# Nanobody designs against YhcF

The target was YhcF, a DNA-binding transcriptional regulator of the GntR family.

Target sequence: MDESRPIFVQIAEQIENDIIAGILPEEGQVPSTNEFAAFHRINPATAGKGVNLLVDDGVLYKKRGIGMFVAAGARDRLVAKRRDQFQSEYVRPLVTEAGKLGISETQLVEMIRQEGAE

Starting nanobody, numbered sequentially rather than by an antibody scheme: QVQLQESGGGLVQAGGSLRLSCAASGTTSSISAMGWYRQAPGKERELVAGIFSSGYTIYADSVKSRFTISRDNAKNTVYLQMNSLKPEDTAVYYCAALLRDDATPPYWGQGTQVTVSS

The two are predicted to dock like this:
Amino acid sequence: MDESRPIFVQIAEQIENDIIAGILPEEGQVPSTNEFAAFHRINPATAGKGVNLLVDDGVLYKKRGIGMFVAAGARDRLVAKRRDQFQSEYVRPLVTEAGKLGISETQLVEMIRQEGAE
Amino acid sequence: QVQLQESGGGLVQAGGSLRLSCAASGTTSSISAMGWYRQAPGKERELVAGIFSSGYTIYADSVKSRFTISRDNAKNTVYLQMNSLKPEDTAVYYCAALLRDDATPPYWGQGTQVTVSS
Repeated sequence: MDESRPIFVQIAEQIENDIIAGILPEEGQVPSTNEFAAFHRINPATAGKGVNLLVDDGVLYKKRGIGMFVAAGARDRLVAKRRDQFQSEYVRPLVTEAGKLGISETQLVEMIRQEGAE
Repeated sequence: QVQLQESGGGLVQAGGSLRLSCAASGTTSSISAMGWYRQAPGKERELVAGIFSSGYTIYADSVKSRFTISRDNAKNTVYLQMNSLKPEDTAVYYCAALLRDDATPPYWGQGTQVTVSS
């Protein structure tokens, strides 16, 4: 786990990434808060914060007496959200740092193409 | 009560492979998840991989793509296939079983030594 970021955010991101990747299929059962807490050896309240973010966002839903499940359409909504955030979270910081280092736009594009060719 | 017996540890050269097994016996119907942890000298015990009764798997970032956890439900046995081993994978590997009753602490095996020589 990355110590510089809140653990409950990392738990939520792990679940989202697994949904996007198809490891957690839509309508599939998600591990309980206590199971996540036990595996990561963290406080159950902390694991609960991460899971609750996803329930509040409609990514997960609860079935009374059964458990938590991936909501229908969750994968597509998560992908769309990540695409909308891509500019601000990745591209803008990249362009800003390139400007600080004197890297031209042409040089930056060439760097990107070189990474993608590998 | 649940008893866990690990096997498959040993000495292997870097780049090699090992397969760990963990057989569960006793009241195995109460198990909700099983997993592997490791502890290197002077370090804390860390999660390596886990598998839930649903079939959902989780992995530590440091072993993702190199290790695979799987389960044989007929034998109540969980396997850890470890490929592309590195000297930093050297540790005592412990099997753990989580119960559906979250008031009971996890059961642990006695551990099996894995040593990866350079």

Every structure and every judgment of binding here came from a computed model of the interface, not from measurement.

## Design 1

With F52V and I58V in CDR2 and D102L in CDR3, the binder ranked far lower than the starting design. It had no reliable pose. F52 had rested against target P31, E35 and F39, I58 against target F39, and D102 had hydrogen-bonded to target N34. Valine has less reach and leucine lacks a polar side chain, so any of the replacements could have been costly.

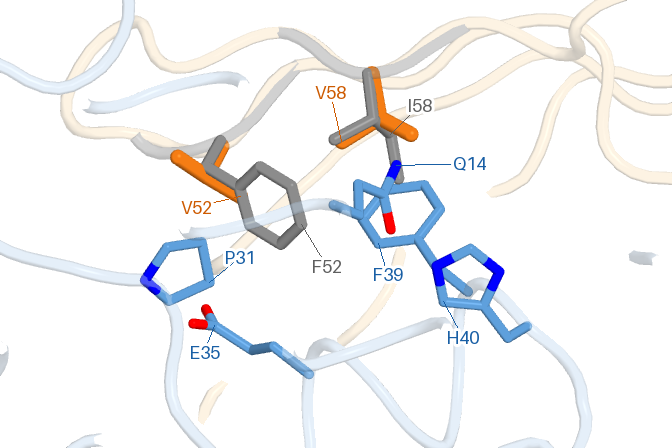
F52V and I58V overlaid on the earlier pose near target P31, E35 and F39, with old side chains gray, new ones orange and target residues blue. Only one of the repeated predictions is pictured each time, with dashes for its possible hydrogen bonds; the text counts only contacts that most of the models share.

## Design 2

The binder replacements G50K in CDR2 and L98F in CDR3 ranked far lower than the start, and the complex could not be modelled with confidence. G50 had grazed target F39, while L98 had leaned on target A38 and F39. A charged lysine or a bulkier ring may have crowded this nonpolar patch.

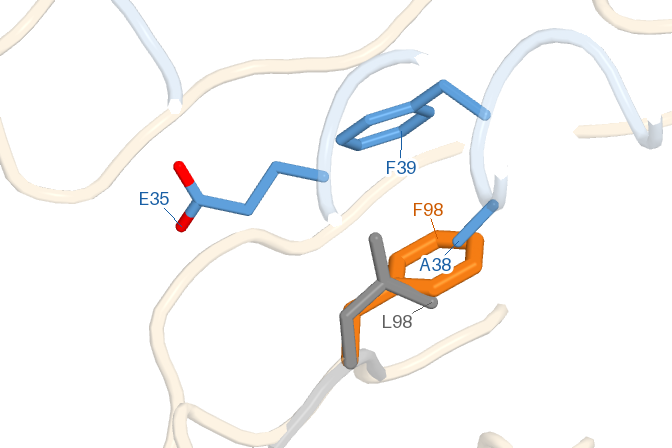
L98F superimposed on the earlier pose beside target E35, A38 and F39.

## Design 3

G35W in CDR1 and T57A in CDR2 together ranked higher than the start. Binder G35 had only brushed target F39, whereas tryptophan settled against both A38 and F39. Binder A33 and L98 gave up their contact with F39, and L98 gained one with target E35.

Position 57 made no lasting contact with either side chain. The likelier explanation was therefore that the broad indole ring filled space left by glycine, although it was not tested alone. Both replacements were carried forward into the best design so far.

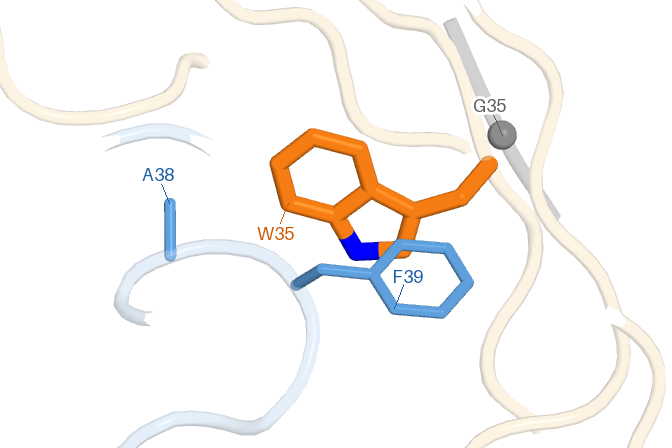
G35W with target A38 and F39.

## Design 4

Combining W35Y, F52Y and Y56P, the binder ranked far lower than the best design so far. No dependable pose emerged. In CDR2, Y56 had hydrogen-bonded to target D18 and lain against D18, I23, L24 and P31. Proline offers neither the hydroxyl nor the broad ring, and it constrains the backbone. The new tyrosines also put hydroxyls on side chains that had contacted target F39, so the cause remained ambiguous.

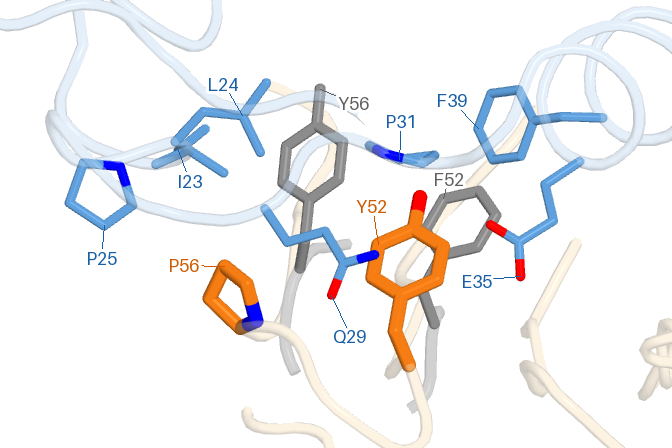
Y56P and F52Y near target I23, L24, P31, E35 and F39.

## Design 5

D101E and P105I, both in the binder's CDR3, left the ranking about level with the best design so far. Neither position engaged the target consistently before or after, which probably explained why a longer acid and the loss of a proline mattered little. The replacements were not kept.

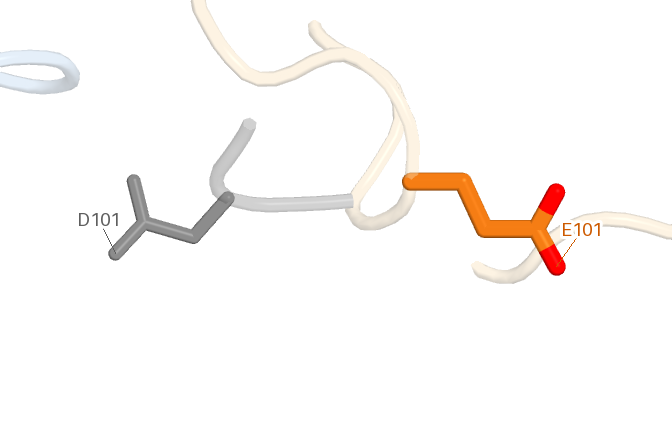
D101E, with the old binder overlaid on the new pose and no target residue near enough to draw.

## Design 6

A binder carrying A33K in CDR1 and I58F ranked far lower than the best design so far. Its placement on the target was uncertain. A33 had only skimmed target E35, and I58 had fitted against target Q14 and F39. Lysine could in principle pair with E35, but it may have lacked room, as may the rigid ring at 58.

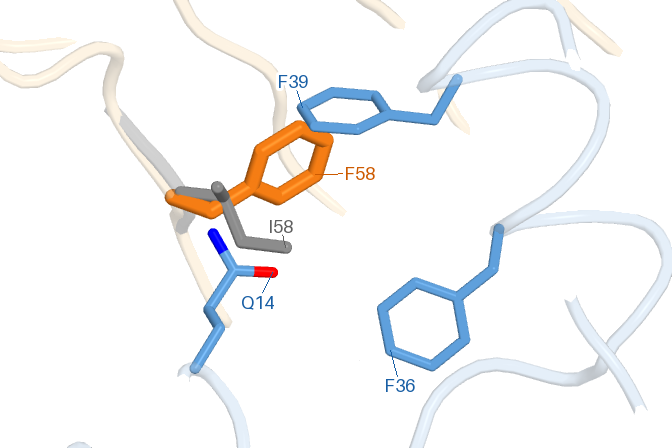
I58F placed on the earlier pose among target Q14, F36 and F39.

## Design 7

Pairing F52Y with I58F in the binder also ranked far lower than the best design so far, without a trustworthy pose. Both original side chains had met target F39. An added hydroxyl at 52 might have been buried without a partner, and phenylalanine at 58 is shaped quite differently from isoleucine. Keeping or adding aromatic rings was not enough.

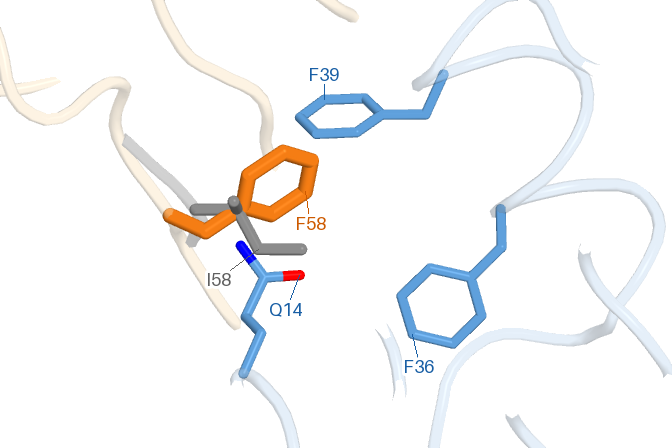
I58F overlaid on the earlier pose by target Q14, F36 and F39.

## Design 8

After S32R in CDR1 and F52N, the binder ranked far lower than the best design so far. The model found no convincing arrangement. S32 had hydrogen-bonded to target E35, and arginine, though suited to an acid, is much longer. Small, polar asparagine probably could not substitute for the F52 ring over target P31 and F39.

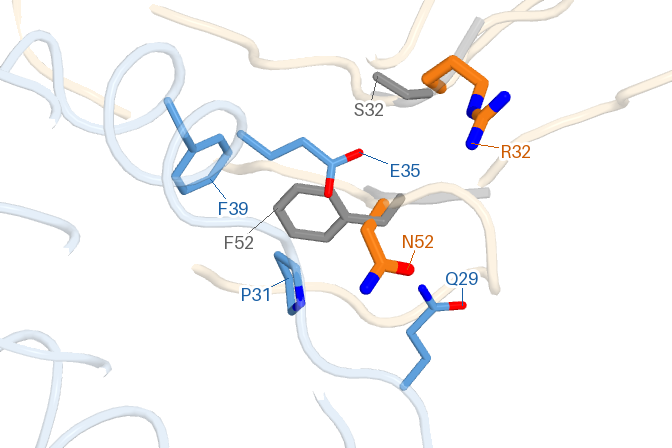
F52N and S32R superimposed on the earlier pose near target Q29, P31, E35 and F39.

## Design 9

The next design brought together M34L in CDR1, S54R in CDR2 and P106L in CDR3, and it ranked far higher than the best design so far. The direct changes were modest. Binder position 34 still had no persistent target contact, R54 newly grazed target Q29, and L106 rested on target A38 as proline had.

More happened elsewhere. Binder W35 reached target E35, while in the framework R45 gained a backbone hydrogen bond with target R41 and L47 met target H40. The hydrogen bond from binder S32 to target E35 disappeared. The binder may have settled slightly differently, perhaps because removing proline freed CDR3, but no single replacement could be credited. All three were kept, making this the best design so far.

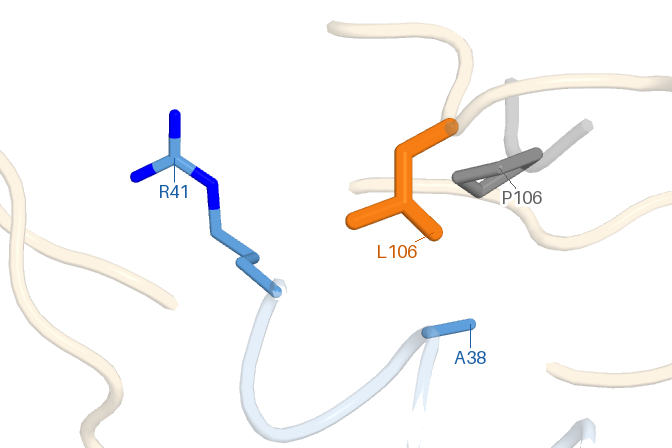
P106L beside target A38 and R41.

## Design 10

With W35L and I58L, the binder ranked far lower than the best design so far. Tryptophan had spanned target E35, A38 and F39, but leucine reached only F39. L58 retained target Q14 and F39 and added F36. Binder L47 lost target H40, and framework W108 lost target R41.

Hydrogen bonds appeared from binder S32 to target E35, binder Y37 to the target A38 backbone, and binder D102 to target N34. These apparently did not make up for the altered packing.

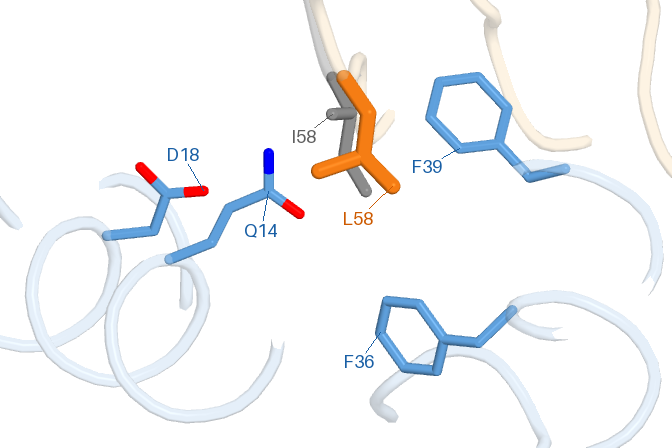
I58L among target Q14, D18, F36 and F39.

## Design 11

F52I and I58L in the binder ranked far lower than the best design so far and yielded no credible pose. Both positions stayed hydrophobic, but the flat ring against target P31, E35 and F39 was gone, and the branch point at 58 had moved. Shape seemed to matter beyond hydrophobicity.

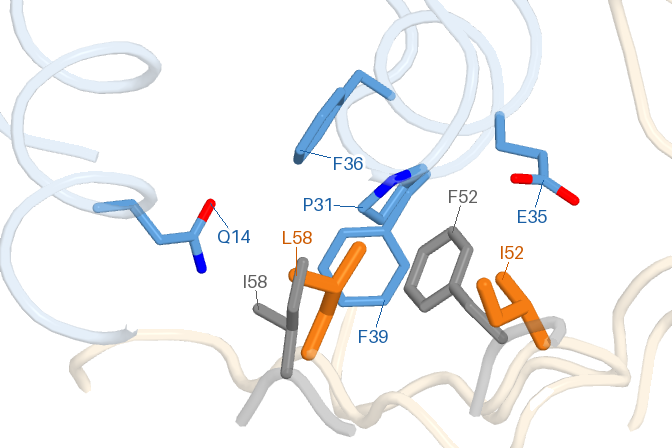
F52I and I58L with target Q14, P31, E35, F36 and F39.

## Design 12

The binder with W35I and L106Y ranked lower than the best design so far. I35 kept target F39 but lost E35 and A38, and Y106 did not maintain leucine's contact with A38. Binder R45 and W108 lost their interactions with target R41, as did binder L47 with target H40. Uncovering A38 at both positions may have loosened the neighbouring framework contacts.

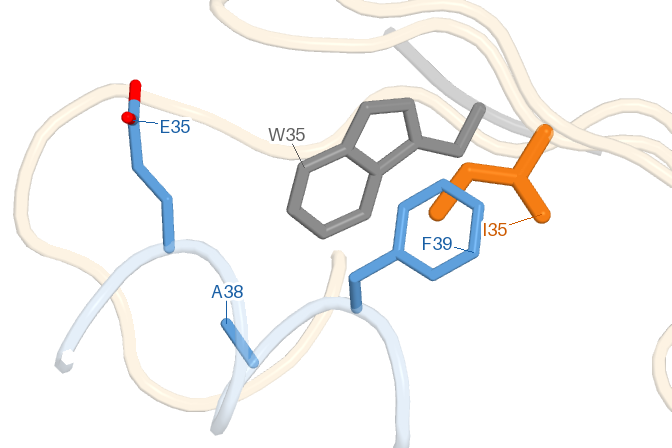
W35I next to target E35, A38 and F39.

## Design 13

Introducing W35M and Y56L gave a binder that ranked far lower than the best design so far. Its pose was unresolved. Methionine lacks the breadth of the indole that had covered target E35, A38 and F39, and leucine cannot hydrogen-bond to target D18 as tyrosine had. Either loss might have been responsible.

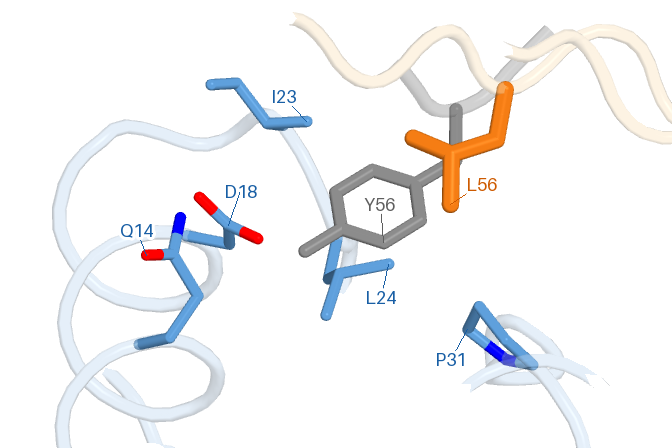
Y56L near target Q14, D18, I23, L24 and P31.

## Design 14

S53P and R54Y in CDR2, together with the reversion L106P, ranked far lower than the best design so far. The binder could not be placed reliably. S53 and R54 had only brushed target Q29, and proline at 106 had contacted target A38 in earlier designs, so the contacts explained little. A change in loop shape was possible.

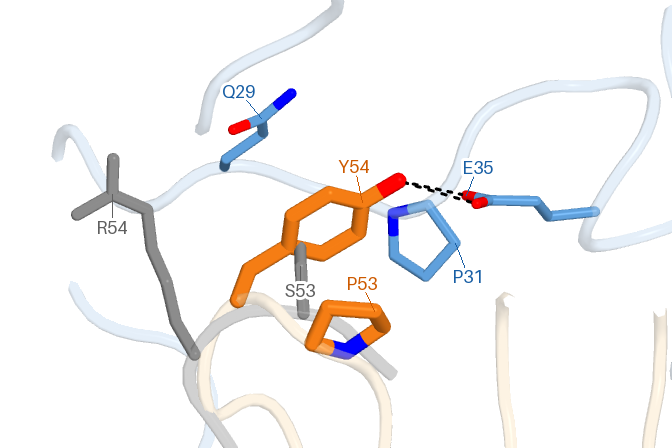
R54Y and S53P by target Q29, P31 and E35.

## Design 15

A binder bearing F52I, R54S and L98P ranked far lower than the best design so far, again with no dependable pose. It gave up the ring over target P31 and F39, the arginine near target Q29, and the leucine against target E35 and A38. Proline may also have distorted the base of CDR3. Serine at 54 had been compatible with a pose earlier, making the other replacements likelier causes.

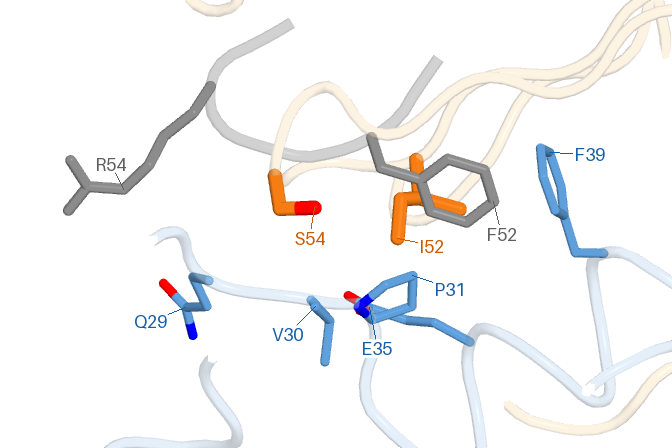
F52I and R54S near target Q29, P31, E35 and F39.

## Design 16

I58M and L106W left the binder ranked far lower than the best design so far. M58 kept target F39 but exchanged Q14 for F36 and H40, while W106 had no stable contact where leucine had met target A38. Binder W35 lost target E35. Framework Y37 lost both its hydrogen bond to the target F39 backbone and its packing against target R41.

Binder D61 gained a hydrogen bond to the backbone of target M1. Overall, the pattern suggested that the new side chains had nudged the binder out of its earlier fit.

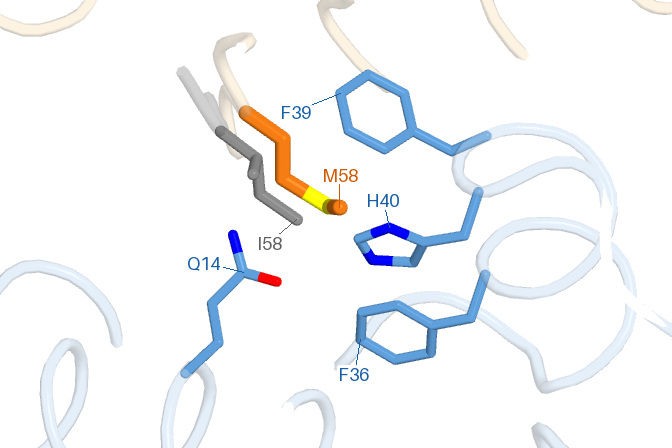
I58M with target Q14, F36, F39 and H40.

## Design 17

When the binder received F52L and Y56L, it ranked far lower than the best design so far. No reliable complex was obtained. The two rings had shared target P31, with F52 extending toward F39 and Y56 toward I23 and L24. Leucines probably covered this surface poorly, and they offered no hydrogen bond to target D18.

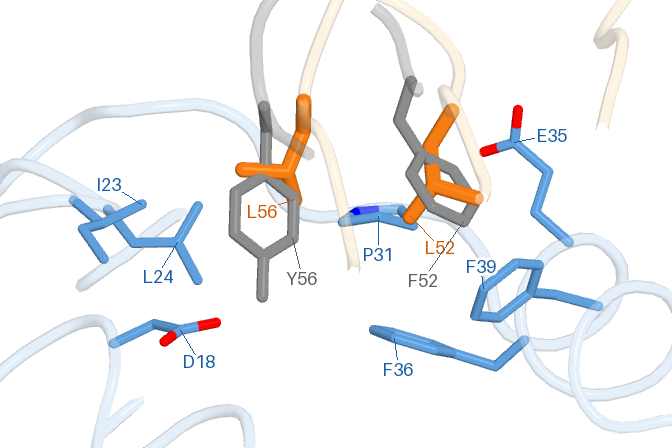
Y56L and F52L overlaid on the earlier pose near target D18, I23, L24, P31 and F39.

## Design 18

The binder pair Y56F and I58T ranked far lower than the best design so far, and the pose was indeterminate. Phenylalanine preserved the ring but removed the hydroxyl suited to target D18. Threonine put a smaller, polar group where isoleucine had met target Q14 and F39. Both changes plausibly contributed.

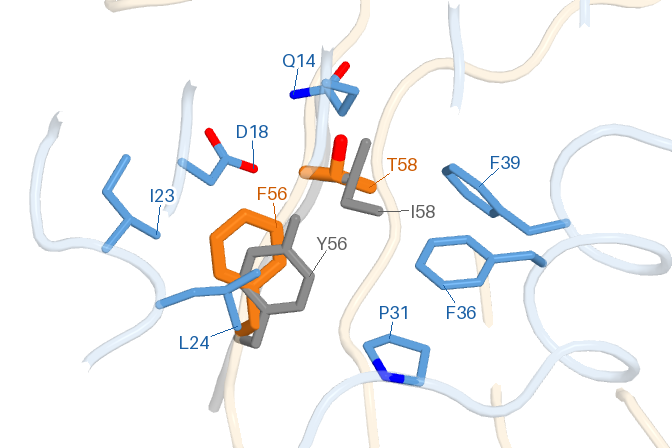
Y56F and I58T set on the earlier pose near target Q14, D18, I23, L24 and F39.

## Design 19

With Y56F and L106M, the binder ranked far lower than the best design so far and lacked a credible pose. I58 was intact here, which strengthened the suspicion that the Y56 hydrogen bond to target D18 mattered. Still, the more flexible methionine in place of the leucine on target A38 could not be excluded as a cause.

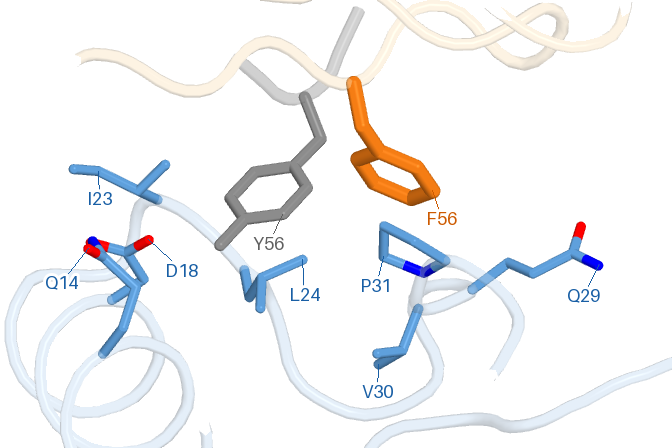
Y56F superimposed on the earlier pose by target D18, I23, L24 and P31.

## The final design

Design 9 was the best overall, carrying M34L, G35W, S54R, T57A and P106L. It ranked far higher than the start, and its predicted interface was moderately confident.

Final sequence: QVQLQESGGGLVQAGGSLRLSCAASGTTSSISALWWYRQAPGKERELVAGIFSRGYAIYADSVKSRFTISRDNAKNTVYLQMNSLKPEDTAVYYCAALLRDDATPLYWGQGTQVTVSS

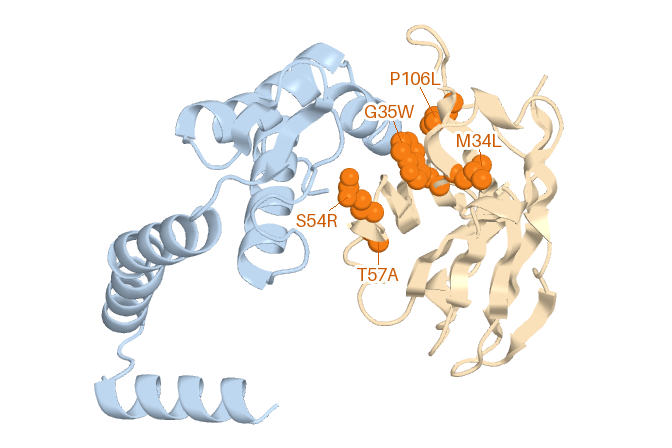
The whole final complex, with the target pale blue, the binder pale orange and side chains that differ from the start as orange spheres.

## What the predictions favored

The predictions favored close, largely hydrophobic coverage of the target helix bearing E35, A38 and F39. Tryptophan at binder position 35 spanned these residues, with leucines at 98 and 106 meeting A38. In CDR2, they favored phenylalanine at 52 over target P31 and F39, isoleucine at 58 against target Q14 and F39, and tyrosine at 56, whose ring lay on target I23, L24 and P31 while its hydroxyl could bond to D18.

The binder framework completed the interface. Y37 hydrogen-bonded to the target F39 backbone, L47 met target F39 and H40, and R45 and W108 engaged target R41, though none of these was varied.

Because replacements always came in groups, each preference was an inference. The changes to avoid appeared to be smaller side chains in place of W35, large aromatics at 106, loss of the Y56 hydroxyl, and even conservative swaps at 52 or 58. For this target, predicted binding seemed to depend more on preserving that fitted surface than on adding hydrogen bonds elsewhere.